Designing a minibinder against a bacterial DUF2202 protein

The target is a bacterial DUF2202 domain-containing protein, possibly a single domain of it: MLLDEHRAEAIYARVLLDFGDVRPFANIIGAEQTHAQALEGLFARYGLDRPANPYAAATVDGYPSVGAACAAGVEAEVDNAALYDRYLGLAMPDDVRRVLTSNRDASLDNHLPAFQRCAS

The starting minibinder: NKKYEAEAFRIQVKLLIRAELGDEVTEEDEKMFKEKEKILIEKLGFSKKKAKKDVKLLKEIYEILRKRGKKRKKKAAKR

Predicted structure:
Amino acid sequence: MLLDEHRAEAIYARVLLDFGDVRPFANIIGAEQTHAQALEGLFARYGLDRPANPYAAATVDGYPSVGAACAAGVEAEVDNAALYDRYLGLAMPDDVRRVLTSNRDASLDNHLPAFQRCAS
Amino acid sequence: NKKYEAEAFRIQVKLLIRAELGDEVTEEDEKMFKEKEKILIEKLGFSKKKAKKDVKLLKEIYEILRKRGKKRKKKAAKR
């Protein structure tokens, strides 16, 4: 999941680079950074090496319009929530479960509706 | 208890990081799957059925991430 959050962050940063400070991307990119920081905190707590982050705004593909990016955002948040649901099926410590649940809920409750409004 | 939960979680994370590289499961990876199953049963009190279900789900997630990592490699290679 950490690389998935880094990828989302880079994609949203690319949209901001291409189109300026447009919503919902300006609002959501901060949340993606917070999600990544929470996951990195778990890596440190459990003594795990973090994978290198291969994503940057300059290296990800851009979209032809804000509307296209929003439509892609809807699909990405649905896919991301499904992946979190699969992870949450695994046995894990309670602190890990809390982080994954919080990140999943933000995708479903905040990010997805924002992208749906933009894509309509 | 908590130390064995942490050990099982570390094994899980190490496997999933490997999956994101796009590499197929190796003999070493299979040993790691078995080690998690062993910890669940012997240290955390899981039934064999429950532990096997957990490891089966982990293998399914591994494959999902492996396919994503493989796609990322292919996209990068096209450049």
């Amino acid at each position: 999941m950490l690389l998935d959050e880094h990828r989302a962050e880079a994609i949203y940063a690319r949209v901001l680079l291409d189109f300026g400070d447009v919503r919902p991307f300006a609002n959501i990119i901060g949340a993606e950074q917070t999600h990544a920081q929470a996951l990195e905190g778990l890596f440190a707590r459990y003594g795990l090496d973090r994978p290198a982050n291969p994503y940057a705004a300059a290296t990800v593909d851009g979209y032809p319009s804000v509307g296209a990016a929003c439509a892609a955002g809807v699909e990405a948040e649905v896919d991301n929530a499904a992946l979190y649901d699969r992870y949450l099926g695994l046995a894990m410590p309670d602190d890990v479960r809390r982080v994954l649940t919080s990140n999943r809920d933000a995708s479903l409750d905040n990010h997805l509706p924002a992208f749906q409004r933009c894509a309509s | 208890n908590k130390k064995y939960e942490a050990e099982a979680f570390r094994i899980q994370v190490k496997l999933l990081i490997r999956a994101e590289l796009g590499d197929e499961v190796t003999e070493e990876d299979e040993k790691m799957f078995k080690e998690k199953e062993k910890i669940l049963i012997e240290k955390l009190g899981f039934s064999k059925k429950k532990a096997k279900k957990d490891v089966k789900l982990l293998k399914e997630i591994y494959e999902i991430l492996r396919k994503r990592g493989k796609k990322r490699k292919k996209k990068a290679a096209k450049r």

All structures and binding outcomes here come from computation, not measurement.

Trial 1. K14R and E20P alter helix 1, where Lys14 grazes the target's Leu48 and Glu20 rests on its Leu3, near the like-charged Asp4. Predicted binding is about the same, so the starting design remains the running best. Arg14 settles against Leu48 and Pro20 keeps Leu3, but neither that closer fit nor removing the charge clash brings a net gain.

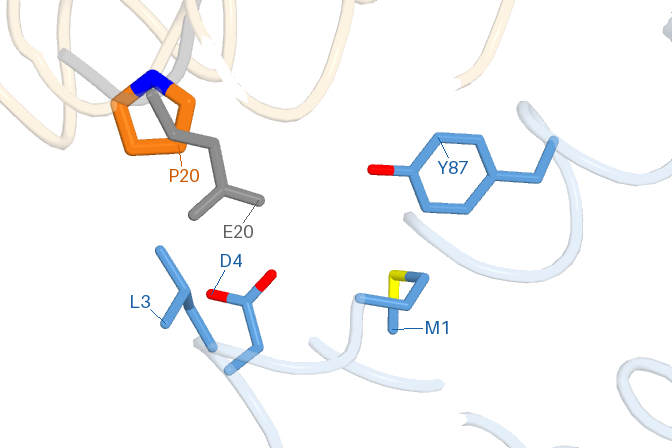
E20P beside the target's Met1, Leu3, Asp4 and Tyr87, with the old side chain gray, the new one orange and target residues blue. Throughout, dashed lines are the polar contacts of just the one model drawn; only those that persist from model to model count as bonds in the text.

Trial 2. In helix 3, L57I replaces a leucine touching the target's Gly89 and Leu90, and I64T an isoleucine against its Arg86. The result is neither a better nor a poorer predicted binder, and is set aside. Ile57 retains only Leu90, while Thr64 hydrogen-bonds to Arg86, perhaps an even trade of greasy contact for polar.

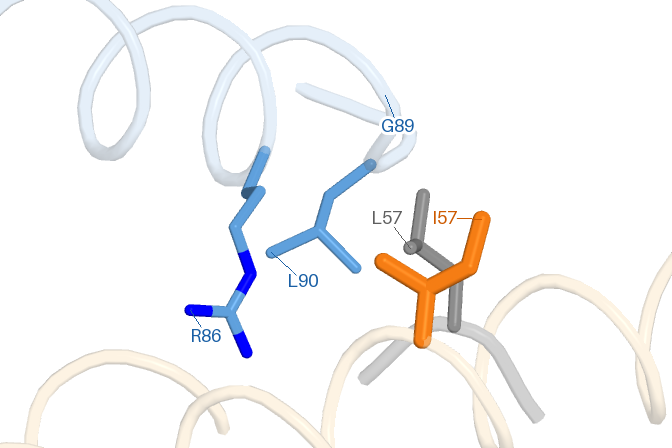
L57I with the target's Arg86, Gly89 and Leu90.

Trial 3. I17T changes a helix 1 residue lying against the target's Phe43 and Pro51, and E24P a loop residue with no lasting target contact. This is a much better predicted binder and becomes the running best. Thr17 keeps only Pro51, and the binder's Leu21 now reaches the target's Leu3 and Pro54. Pro24 stays off the target. The smaller threonine may let the helix seat differently, or proline may stiffen the loop, but their effects cannot be separated.

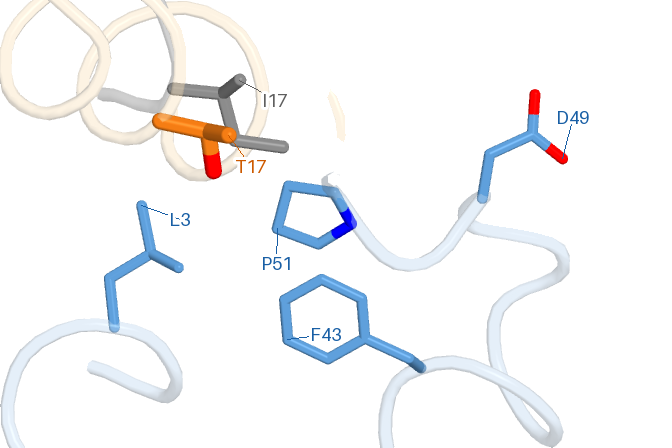
I17T among the target's Leu3, Phe43, Asp49 and Pro51.

Trial 4. L58F enlarges a helix 3 residue touching the target's Leu90. R79Y replaces the terminal arginine, which forms a salt bridge with the target's Asp61 and a hydrogen bond to its Thr59 backbone. The pair gives a much poorer predicted binder and is dropped. Phe58 still meets Leu90, but Tyr79 makes no stable contact. Losing the charged anchor is a plausible cause, though the bulkier ring at 58 could contribute.

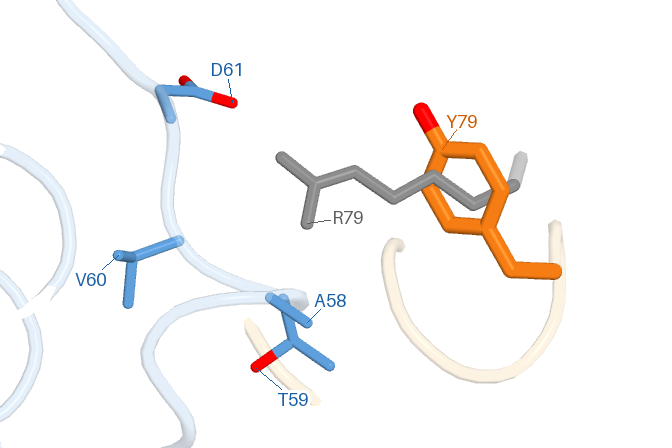
R79Y near the target's Ala58, Thr59, Val60 and Asp61.

Trial 5. Next come R10I and F46H. The binder's Arg10 lies along the target's Tyr46 and Leu48, hydrogen-bonding to the Tyr46 backbone, while the binder's loop residue Phe46 touches the target's Ala91. Predicted binding hardly moves, and the running best stands. Ile10 keeps only Leu48 and His46 just brushes Ala91, suggesting that the lost contacts are dispensable.

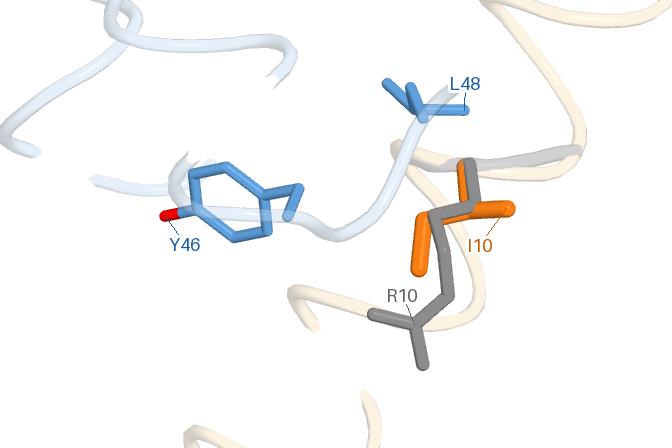
R10I beside the target's Tyr46 and Leu48.

Trial 6. R68K changes a helix 3 arginine that pairs with the target's Asp4 and leans on its like-charged Arg7. R79N replaces the partner of the target's Asp61 and Thr59. A much poorer predicted binder results, and neither change is kept. Lys68 preserves the Asp4 salt bridge but leaves Arg7, and Asn79 loses hold of the target. Suspicion again falls on the missing charge at 79.

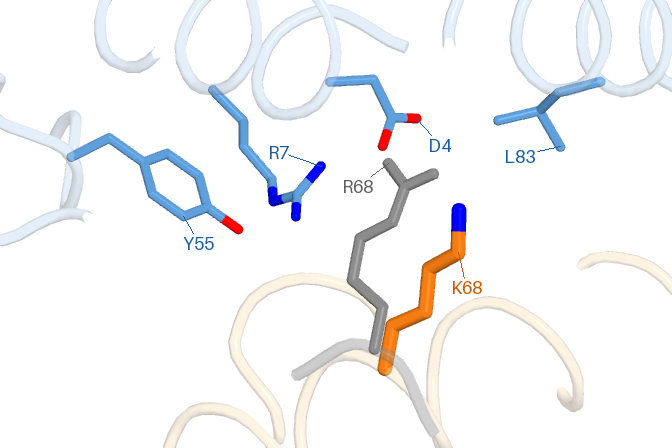
R68K with the target's Asp4, Arg7, Tyr55 and Leu83.

Trial 7. E20F and I61F introduce aromatic rings. In the running best, Glu20 touches the target's Leu3 and hydrogen-bonds to its Tyr55, while Ile61 nestles among its Arg86, Tyr87 and Leu90. This design is a far poorer predicted binder and is discarded. Phe20 contacts Leu3, Asp4 and Tyr55 without the hydrogen bond, and Phe61 trades Leu90 for the target's Leu83. The rings may be too bulky for the existing fit.

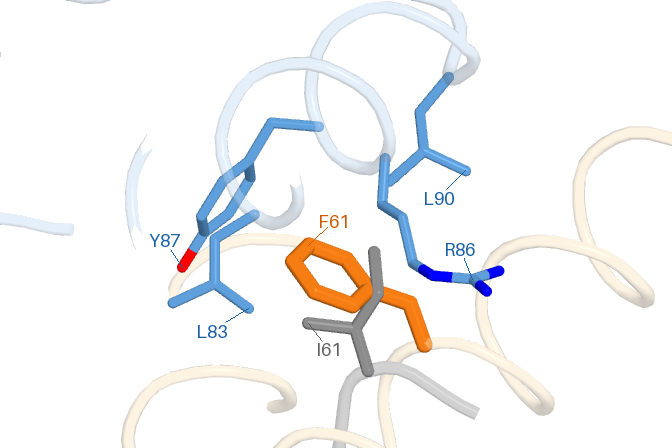
I61F among the target's Leu83, Arg86, Tyr87 and Leu90.

Trial 8. L21Q alters the helix 1 leucine against the target's Leu3 and Pro54, and K74E reverses a helix 3 charge with no regular partner on the target. The running best stays, as this is a much poorer predicted binder. Neither new residue holds a contact. Polar glutamine probably suits that nonpolar patch badly, although the charge reversal could act at a distance.

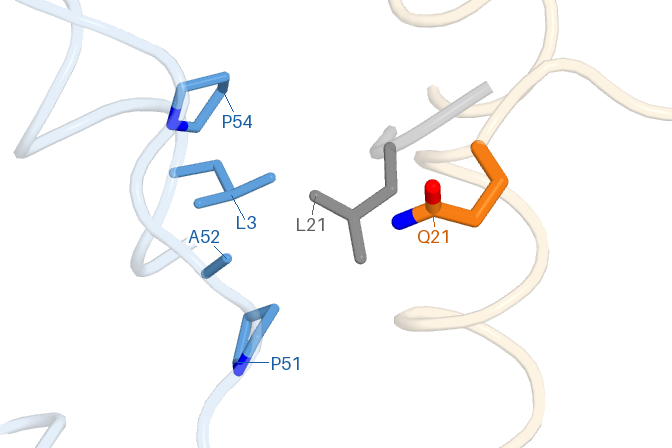
L21Q near the target's Leu3, Pro51, Ala52 and Pro54.

Trial 9. A6V enlarges a helix 1 alanine against the target's Tyr46, and L65I reshapes a helix 3 leucine against its Leu83. Together they make a far poorer predicted binder and are not retained. Val6 still touches Tyr46, but the binder's Arg10 no longer lies against it, and Ile65 shifts to the target's Tyr87. Both new side chains branch close to the backbone, which may sit awkwardly in these helices.

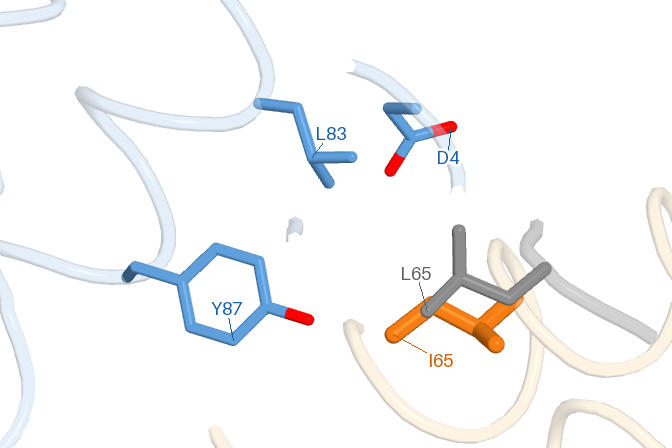
L65I with the target's Asp4, Leu83 and Tyr87.

Trial 10. A6V returns, again at the contact with the target's Tyr46, alongside F46M in the loop touching its Ala91. This too is a much poorer predicted binder, and is dropped. Val6 keeps Tyr46, the binder's Arg10 again slips off it, and Met46 only skims Ala91. Since a similarly faint contact at 46 was tolerated in trial 5, crowding by valine is the likelier cause.

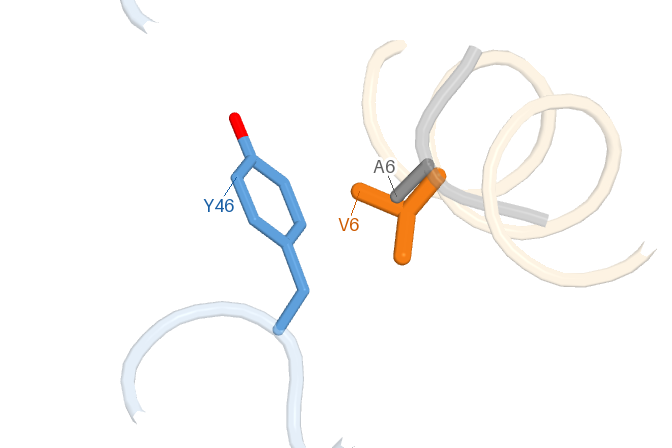
A6V against the target's Tyr46.

Trial 11. A6G removes the methyl group facing the target's Tyr46, and F9M replaces a helix 1 ring surrounded by its Met1, Tyr46, Pro93 and Val96. The outcome is a far poorer predicted binder, leaving the running best in place. Gly6 scarcely reaches Tyr46 and Met9 holds only Val96. The nonpolar patch is probably underfilled, and glycine may also loosen the helix.

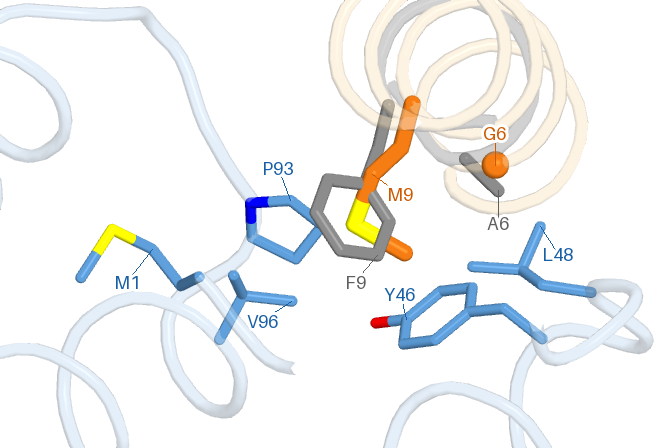
F9M and A6G with the target's Met1, Tyr46, Leu48, Pro93 and Val96.

Trial 12. E20P is now paired with K36H. Glu20 touches the target's Leu3 and hydrogen-bonds to its Tyr55, while Lys36 in helix 2 grazes its Leu90 and Ala91. The design is a much poorer predicted binder and goes no further. Pro20 keeps only Leu3, and His36 is out of contact. E20P was tolerated in trial 1, before Glu20 had the Tyr55 bond, so the cost may lie in that bond or in K36H.

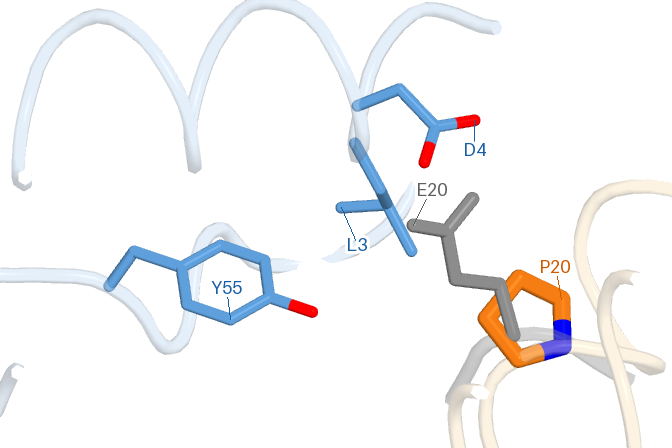
E20P beside the target's Leu3, Asp4 and Tyr55.

Trial 13. F9M again replaces the ring that reaches the target's Met1, Tyr46, Pro93 and Val96, while L57D puts an acid where leucine meets its Gly89 and Leu90. The combination, a far poorer predicted binder, is rejected. Met9 touches only the target's Met92 and Val96, and Asp57 has little contact with Leu90. Both plausibly cost hydrophobic burial, which isoleucine at 57 largely preserved.

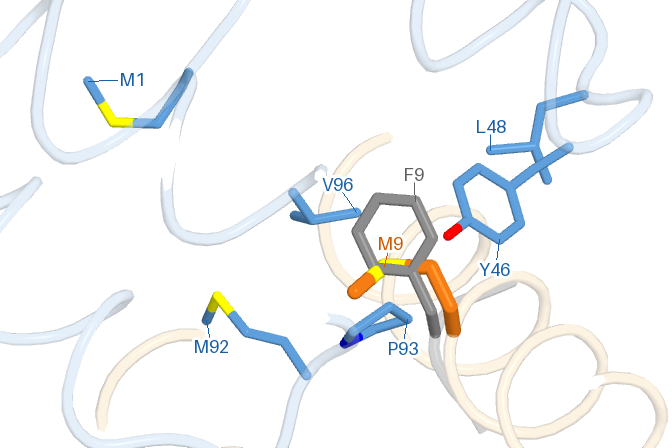
F9M among the target's Met1, Tyr46, Leu48, Met92, Pro93 and Val96.

Trial 14. E5Q neutralizes a helix 1 residue against the target's Pro93, and L65T shortens the leucine against its Leu83. These yield a much poorer predicted binder and are left behind. Gln5 merely brushes Pro93, and Thr65 the target's Tyr87. Like isoleucine, threonine misses Leu83, though losing that contact did no evident harm in trial 2, so the explanation is incomplete.

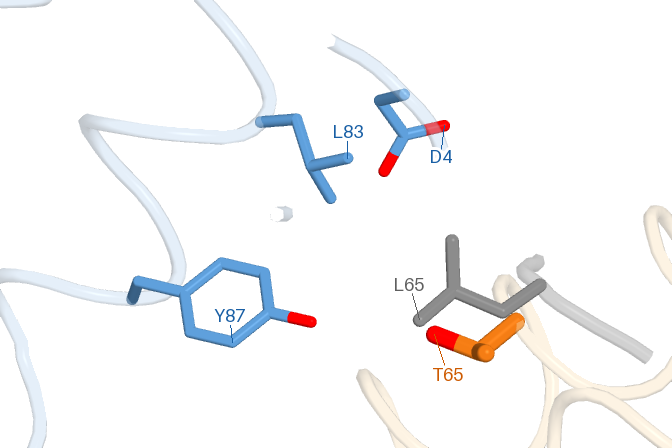
L65T with the target's Asp4, Leu83 and Tyr87.

Trial 15. R68N and R79V replace the arginines paired with the target's Asp4 and Asp61, respectively. The variant is a far poorer predicted binder, so both arginines stay. Neither Asn68 nor Val79 engages the target, consistent with these acidic sites favoring long, positive side chains.

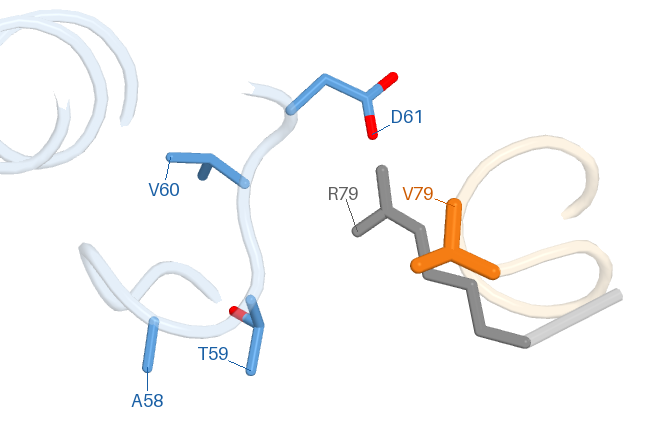
R79V near the target's Ala58, Thr59, Val60 and Asp61.

Trial 16. Q12M changes a helix 1 glutamine against the target's Leu90, and K36R the lysine that lightly touches its Leu90 and Ala91. This is a better predicted binder and takes over as the running best. Met12 keeps Leu90, Arg36 hydrogen-bonds to the Ala91 backbone, and the binder's Glu20 gains backbone bonds to the target's Met1 and Asp4. A greasier partner for Leu90 and arginine's longer reach could both help.

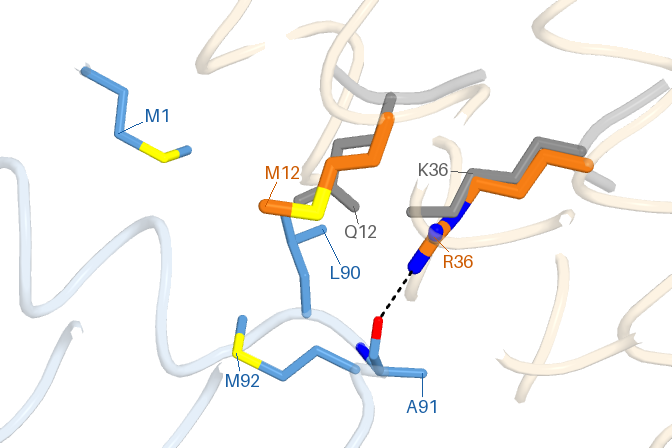
Q12M and K36R with the target's Met1, Leu90, Ala91 and Met92.

Trial 17. E5P replaces the glutamate against the target's Pro93. E20K reverses the charge of a residue that touches its Met1 and Leu3 and bonds to the Met1 and Asp4 backbone, despite Asp4's negative charge. The result is a much poorer predicted binder and is not kept. Lys20 gains a salt bridge to Asp4 but loses the backbone bonds, and Pro5 leaves Pro93. The binder's Arg68 and Lys75 also lose their bridges to the target's Asp4 and Asp61, so the new pairing may come at the expense of others.

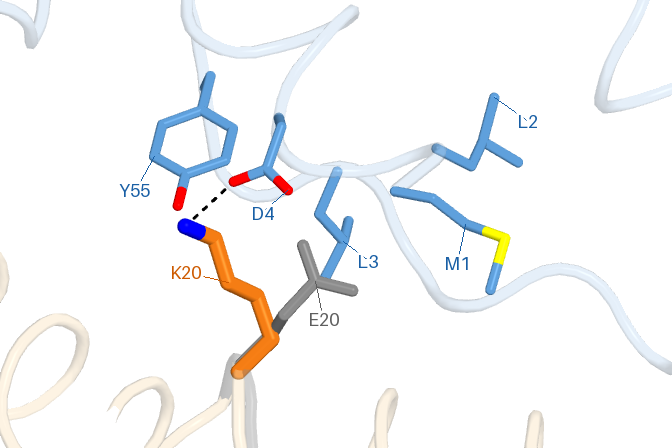
E20K with the target's Met1, Leu2, Leu3, Asp4 and Tyr55.

The best design overall comes from trial 16 and carries Q12M, I17T, E24P and K36R. It is a much better predicted binder than the start, with a confidently modelled interface.

Its sequence: NKKYEAEAFRIMVKLLTRAELGDPVTEEDEKMFKEREKILIEKLGFSKKKAKKDVKLLKEIYEILRKRGKKRKKKAAKR

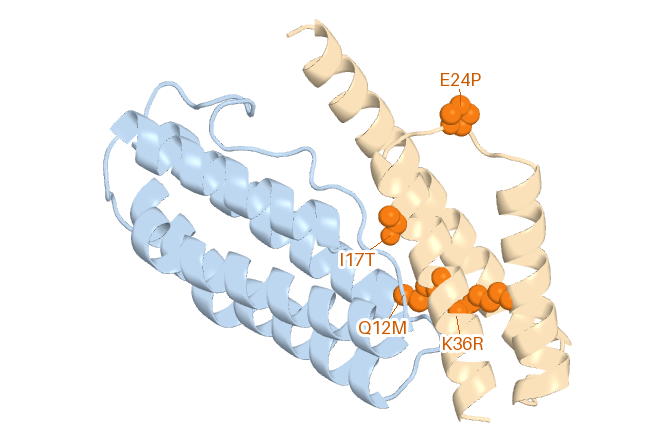
The final complex, with the target pale blue, the binder pale orange and side chains that differ from the start as orange spheres.

What does this target want? Every trial pairs two changes, so single-position lessons remain inferences, but the predictions favor well-fitted nonpolar side chains backed by positive anchors. On binder helix 1, that means small Ala6 and aromatic Phe9 at the target's Tyr46, Val13 at its Phe43 and Leu48, Leu16 at its Tyr87, Thr17 at its Pro51 and Leu21 at its Leu3. The binder's Met12, Leu57, Leu58 and Ile61 gather around the target's Leu90, with Leu65 against its Leu83 and Pro24 in a loop away from the interface.

For polar contacts, the predictions favor the binder's Arg68 and Arg72 at the target's Asp4, and Lys75 and Arg79 at its Asp61. They also favor Arg36 and Glu20 bonding to the target's backbone. Binder positions 10, 14, 46 and 64 appear more forgiving. The changes to avoid are valine or glycine at 6, methionine at 9, rings at 58 or 61, polar residues at 21, 57 or 65, isoleucine at 65 and loss of the charge at 79. Glu20 is best left alone, even beside a like charge.